A nanobody against a Thermofilum thioredoxin domain-containing protein

The target was a thioredoxin domain-containing protein from Thermofilum.

Target sequence: MRGTERLEEGLSQNGVYVYGAGRWVLSEKIPLDADGFYVVYFSNTMCGACRKFNETWFKLTKELSGATFVVVLCDWFARSCRSETAKRLFEIFDVHVSPTLVFLVRENGKITRMYKHEGTITAEGFLAVFDAFKRALGEK

Starting nanobody, numbered sequentially along the chain: EVQLVESGGGQVETGGSLRLSCQASGSLSSLYLVAWFRQRPGKEREFVATIMSSDGSTTYGSSVKGRFTISRDNAKSTVYLQMNSLKPEDTAVYYCYAALRRSESWGQGTQVTVSS

The two are predicted to dock like this:
């Protein structure tokens, strides 16, 4: 097994991935420092519901714009995680359910809006929350 | 877990107004957001408007902004969609949606028909 793989070739390595230029790229650092709108997907390799949700996630993130899309992947939450960066994010966001989505906006160096959804969500529900965040940001 | 019931749909002439209601089975404060979607025959559901439970902030789809207003009455556990300056293109089934921390809910839908 190679030490790193792209998510589009199969999600098998614990880590933090950021979508850009049509592909998912492994990040060595927590990629939430810049101001902007983020959607963060917390996933576990041992999670069956996550494997089902991946289809929705990858489809929507290829179609949507206006946010930075991030995947945080561990084997089983922070306690069984082979990536220190991913483990840290599970701890920071207190993630104990998978899949979990966090929608957040960072402005002037701080999180000004956040919604954490625990468990699966439909494509329509994802879009409802996504549009609420994106349009609020765009209107101000 | 939460039930949503829409009402207020009907038939109206172009330029007219309607107010839709979405009554939740529990307190609105237990919801994260409430949104309206609509679906024209043979098309996918599209976003119309959202109100955030925490601060009451609102957002709108571009095709309805300036014509539609989403609001709430916490005492009645009800979210409203005031639809003004209606156009034939607004003809659709309108659905109420709520997001909660661990679930999501959809109403049954209410038909709005705008005639020329």
């Amino acid at each position: 097994m190679r030490g790193t793989e792209r998510l589009e070739e199969g999600l098998s390595q614990n880590g933090v991935y950021v979508y850009g230029a049509g592909r998912w790229v492994l990040s060595e650092k927590i990629p939430l420092d810049a101001d902007g709108f983020y959607v963060v997907y917390f996933s576990n390799t041992m999670c069956g519901a996550c494997r089902k949700f991946n289809e929705t996630w990858f489809k929507l993130t290829k179609e949507l714009s206006g946010a930075t899309f991030v995947v945080v992947l561990c084997d089983w939450f922070a306690r069984s995680c082979r990536s220190e960066t991913a483990k840290r994010l599970f701890e920071i966001f207190d993630v104990h359910v998978s899949p979990t989505l966090v929608f957040l906006v960072r402005e002037n160096g701080k999180i000004t809006r956040m919604y954490k959804h625990e468990g699966t969500i439909t494509a329509e529900g994802f879009l409802a929350v996504f549009d609420a965040f994106k349009r609020a940001l765009g209107e101000k | 877990e939460v039930q949503l019931v829409e009402s207020g749909g009907g038939q109206v002439e172009t330029g007219g107004s309607l107010r839709l209601s979405c009554q939740a089975s529990g307190s609105l404060s237990s919801l994260y957001l409430v949104a309206w979607f609509r679906q024209r025959p043979g098309k996918e559901r599209e976003f119309v408007a959202t109100i955030m439970s925490s601060d009451g902030s609102t957002t709108y789809g571009s095709s309805v902004k300036g014509r539609f207003t989403i609001s709430r009455d916490n005492a009645k556990s009800t979210v409203y969609l005031q639809m003004n300056s209606l156009k034939p293109e607004d003809t659709a089934v309108y659905y109420c949606y709520a997001a909660l921390r661990r679930s999501e809910s959809w109403g049954q839908g209410t038909q709005v028909t705008v005639s020329s």

All structures and effects on binding described here were computed, not measured.

The first variant carried T59L in CDR2, where the threonine lay against target R135 and A136. Predicted affinity fell sharply. The complex could not be modelled reliably, so there were no contacts to explain the loss, and the starting design remained the reference.

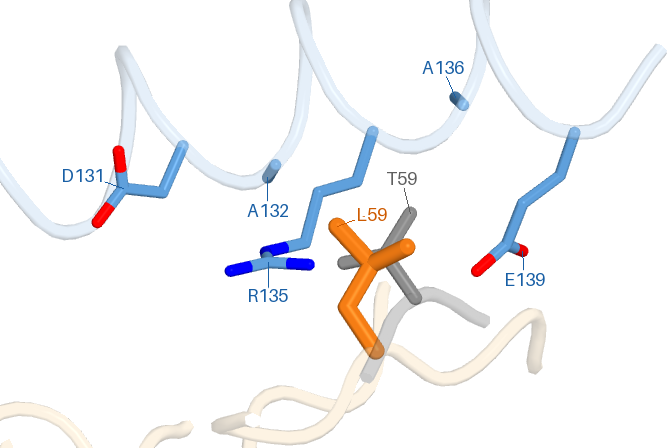
T59L near target D131, R135 and A136, with the old side chain in gray, the new one in orange and target residues in blue. In every panel, a dashed line is a polar contact in that particular model; only those that persist from model to model count as bonds in the text.

S103G removed a CDR3 side chain that only grazed target H117. This was expected to enhance affinity greatly, and the variant became the reference. The glycine formed a backbone-to-backbone hydrogen bond with target E118, perhaps because its flexibility let the loop approach that strand. The wider interface shifted too. Binder Y32 gained target V129, L33 gained A128, and F37 moved from A128 to E124, while binder F47 and T50 lost their packing on target R135 and A132, respectively.

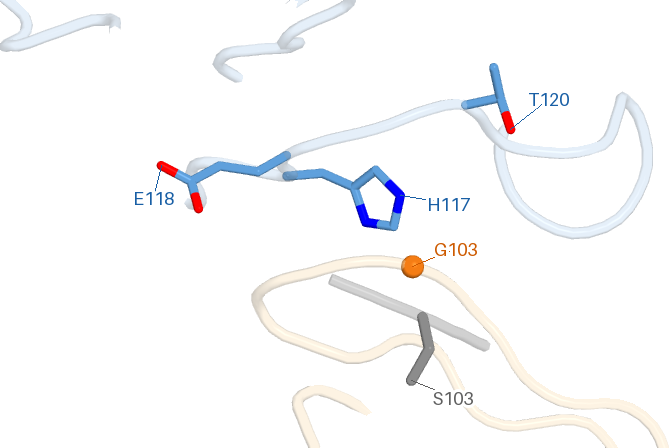
S103G beside target H117, E118 and T120.

G103R put a long, positive side chain on the residue now bonded to the backbone of target E118. Predicted affinity dropped steeply, and no dependable binding mode emerged. The nearby glutamate might have seemed a natural partner, but the loop probably needed the small size or freedom of glycine more.

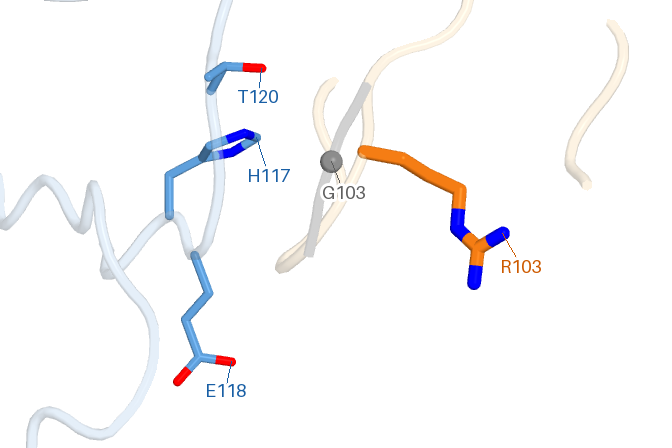
G103R with target H117, E118 and T120.

Y97S replaced the CDR3 tyrosine that rested on target G125. The mutation was expected to reduce affinity severely, and its placement on the target was uncertain. A glycine leaves an exposed patch of helix that a flat ring can cover, and serine was presumably too short to do so.

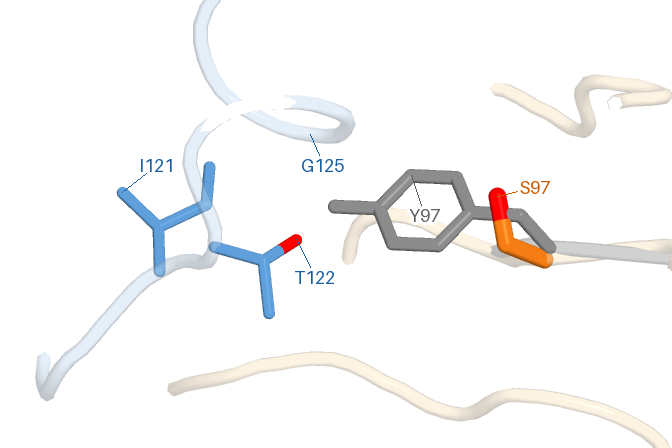
Y97S laid onto the reference pose, near target I121, T122 and G125.

T59S took a methyl group from the threonine that packed against target R135. Predicted affinity was essentially unchanged, and the reference was kept. Serine still contacted R135, suggesting that the methyl contributed little.

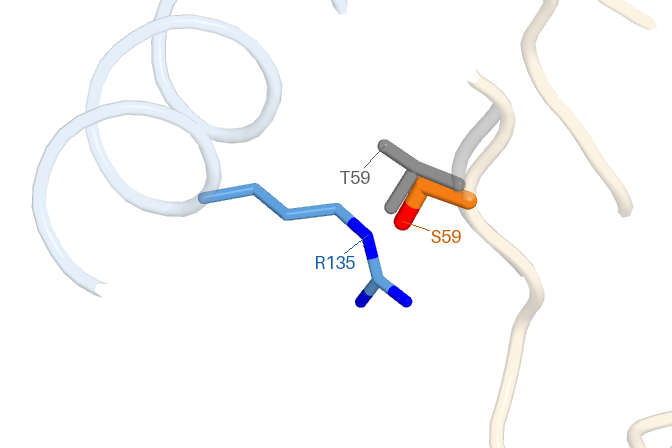
T59S next to target R135.

L100I altered a CDR3 residue whose backbone hydrogen-bonded to target Y115 and H117. The result was a large fall in predicted affinity. Both interactions survived, so the contacts did not explain it. Isoleucine branches close to the main chain and may have strained this part of the loop.

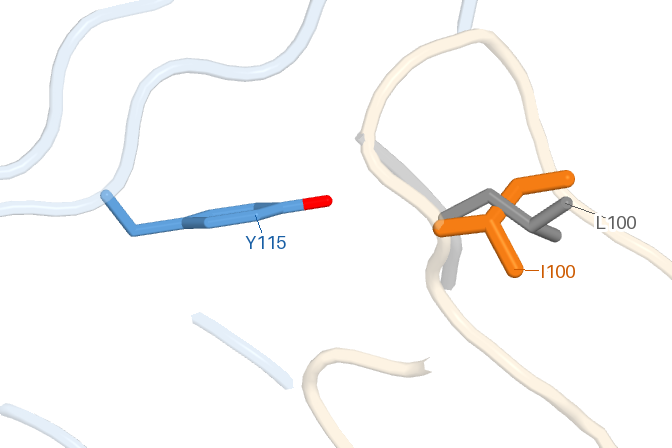
L100I beside target Y115.

A99H enlarged a CDR3 alanine that made only light contact with target Y115 and V129. Predicted affinity fell far below that of the reference. The histidine hydrogen-bonded to target Y115 and H117 and packed against them, as well as I121 and V129. Binder R101 also gained a backbone hydrogen bond to target H117, but G103 lost its bond to E118. The ring probably made room for itself by displacing the loop, at a cost that the added contacts did not repay.

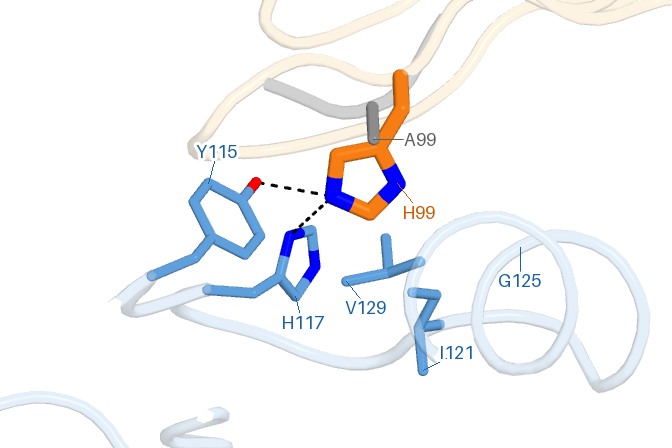
A99H among target Y115, H117, I121, G125 and V129.

G103N introduced a modest, neutral side chain at the glycine paired with target E118. This was expected to reduce affinity heavily, and the model gave no trustworthy arrangement of the complex. Asparagine can adopt some backbone angles typical of glycine, but it seemed a poor substitute here.

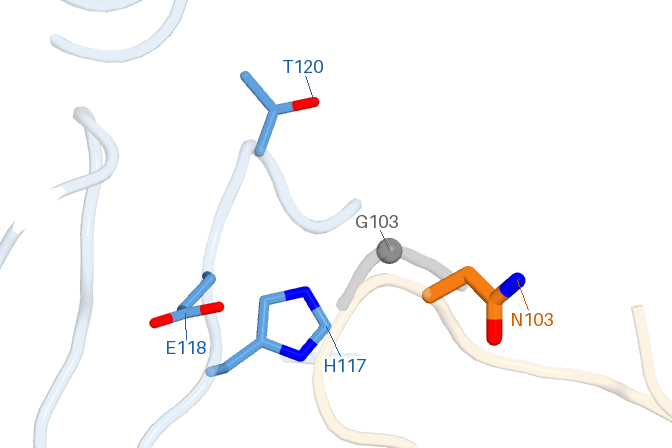
G103N near target H117, E118 and T120.

T59L was then made in the reference carrying S103G, where the threonine packed on target R135. Predicted affinity rose, and this variant became the reference. Leucine reached target D131 as well as R135, plausibly lying along the nonpolar stems of these charged side chains. The same mutation had fared very badly in the starting design, so its benefit apparently depended on the shifted interface that came with G103.

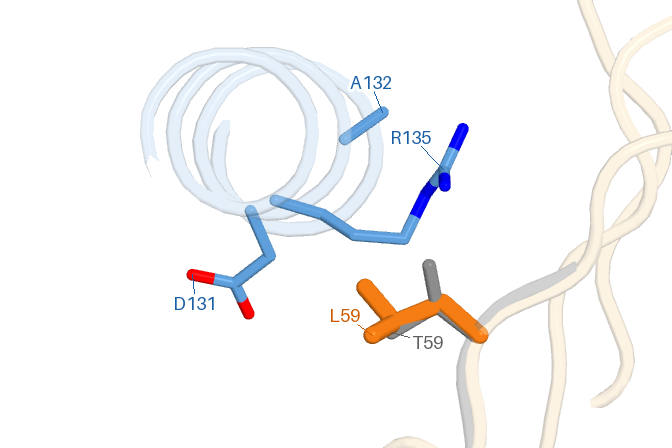
T59L with target D131, A132 and R135.

G103D placed an acid at the position bonded to the backbone of target E118. Predicted affinity declined sharply. The hydrogen bond disappeared, and the aspartate merely brushed target H117. Repulsion from E118 may have contributed, but positive and neutral replacements had also done poorly, which pointed to the loss of glycine itself.

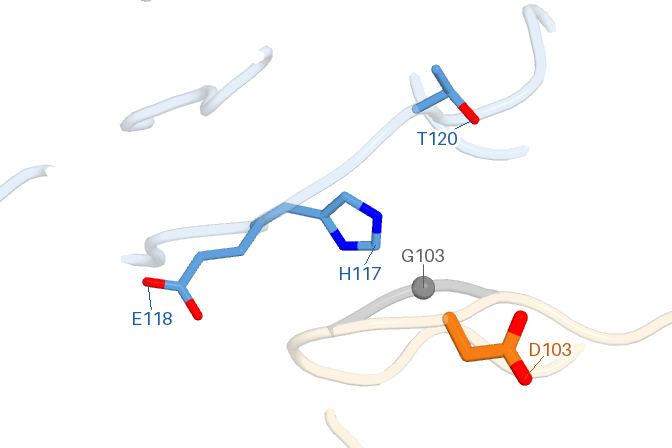
G103D beside target H117, E118 and T120.

Y97W expanded the aromatic ring over target G125. A large reduction in affinity was predicted. Tryptophan kept G125 and added target A128, and binder R45 gained packing on target E124. However, binder Y32 and L33 both lost target V129, and M52 lost A132. The larger ring seemed to lever CDR1 and CDR2 away from the helix.

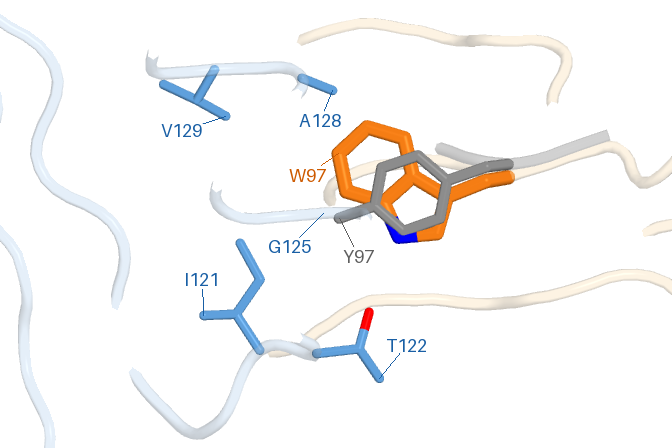
Y97W near target I121, G125, A128 and V129.

A99W put the largest side chain where alanine lightly touched target Y115 and V129. Predicted affinity fell drastically, and no convincing complex was obtained. As with histidine, the space between the target's strand and helix was probably too tight.

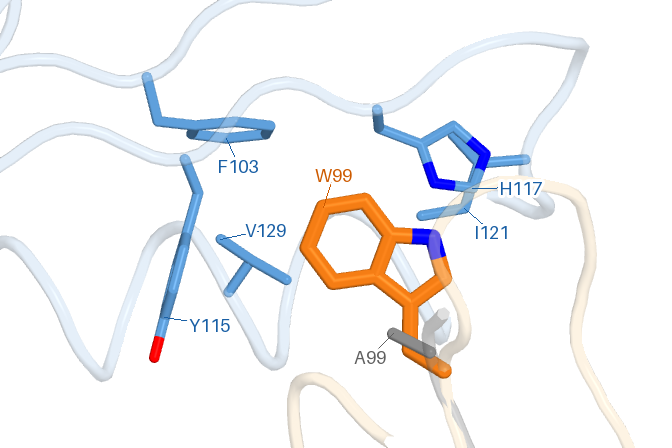
A99W among target Y115, H117, I121 and V129.

The next variant combined Y97F and R101F. The tyrosine covered target G125, while the arginine made a backbone-to-backbone hydrogen bond with target E118 and sat near the like charge of K116. Predicted affinity stayed about level, and neither mutation was carried forward. F97 still covered G125, and F101 kept the backbone bond while packing on target Y115, although binder M52 lost target A132. Neither the hydroxyl nor the positive charge appeared essential, but opposing effects of the two mutations could have cancelled.

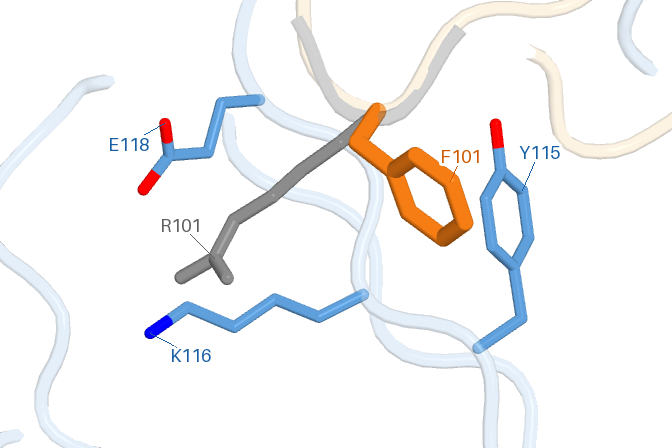
R101F with target Y115, K116 and E118.

A99M offered a flexible, nonpolar chain in place of the alanine that skimmed target Y115 and V129. It was expected to reduce affinity, though less severely than the rings had. Methionine packed against target Y115, H117, I121, G125 and V129. Its flexibility may have eased the crowding, yet alanine still appeared to fit best.

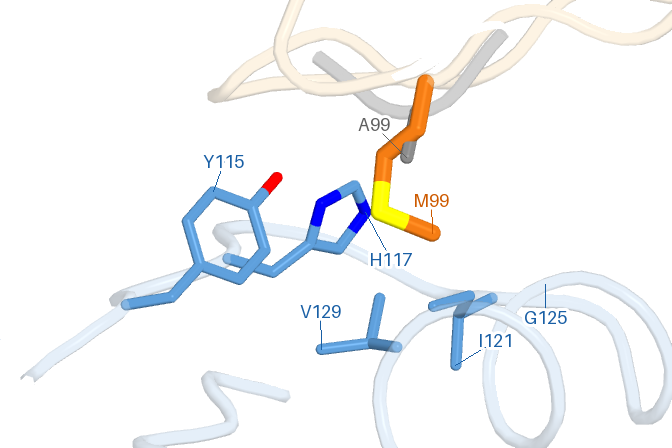
A99M surrounded by target Y115, H117, I121, G125 and V129.

Y32F and L100A were made together. The CDR1 tyrosine packed on target Y115, V129 and F133, and the leucine's backbone bonded to target Y115 and H117. Predicted affinity rose, and the double mutant became the reference. Both positions kept these contacts. Binder R101 took over packing on target E118 from R102, and G103 lost its backbone bond to E118, so that bond was not indispensable. Phenylalanine may have suited the largely nonpolar patch, and alanine may have relaxed the loop, but the gain could not be assigned to either alone.

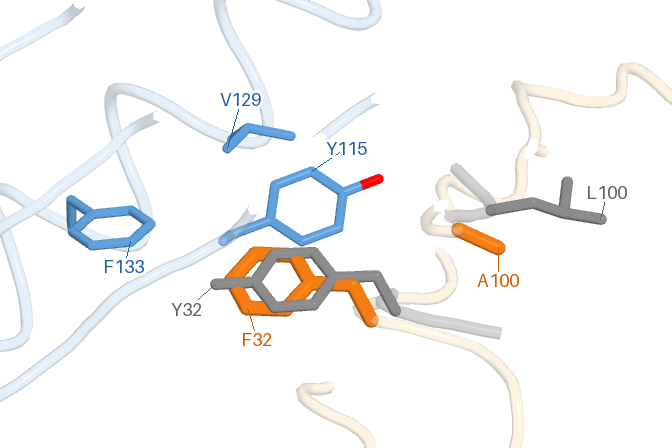
Y32F and L100A with target Y115, V129 and F133.

Another pair, S57N and G103N, changed a CDR2 serine that grazed target R135 and the glycine, now only loosely touching target H117 and E118. Predicted affinity fell, and the reference stood. N57 made no consistent contact with the target, N103 remained in light contact with H117 and E118, and binder R102 gained a salt bridge to target E118. The loss agreed with the earlier preference for glycine, although S57N could have shared the blame.

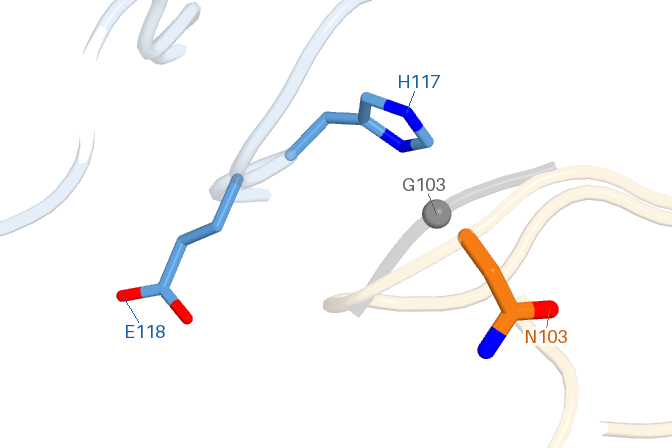
G103N beside target H117 and E118.

The best design overall carried Y32F, T59L, L100A and S103G. Its interface was modelled with confidence, and its predicted affinity was far above that of the starting nanobody.

Final sequence: EVQLVESGGGQVETGGSLRLSCQASGSLSSLFLVAWFRQRPGKEREFVATIMSSDGSTLYGSSVKGRFTISRDNAKSTVYLQMNSLKPEDTAVYYCYAAARRGESWGQGTQVTVSS

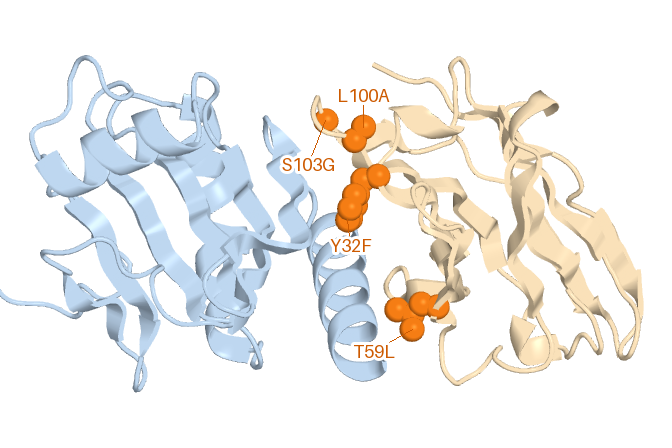
The final complex, with the target in pale blue, the nanobody in pale orange and side chains that differ from the start as orange spheres.

Taken together, the predictions favored a binder that met the target's Y115 to E118 strand largely through its backbone and covered the neighboring helix with closely fitting side chains. Along the strand, binder A100 bonded to target Y115 and H117, and R101 paired with E118 and added a salt bridge. Binder E104 hydrogen-bonded to target T122, while F37, R45 and W106 surrounded target E124, although these positions were never varied.

On the helix side, the models favored an aromatic ring at binder position 32 against target Y115, V129 and F133, supported by L33 and M52, and a single six-membered ring at 97 over target G125. Leucine at 59 was preferred against target D131 and R135, but only once G103 was present. Within CDR3 they favored alanine at 99 and glycine at 103, and accepted alanine at 100. The changes to avoid were added bulk at 99, any of the tested side chains at 103, isoleucine at 100, and serine or tryptophan at 97, since extra local contacts often came with lower predicted affinity.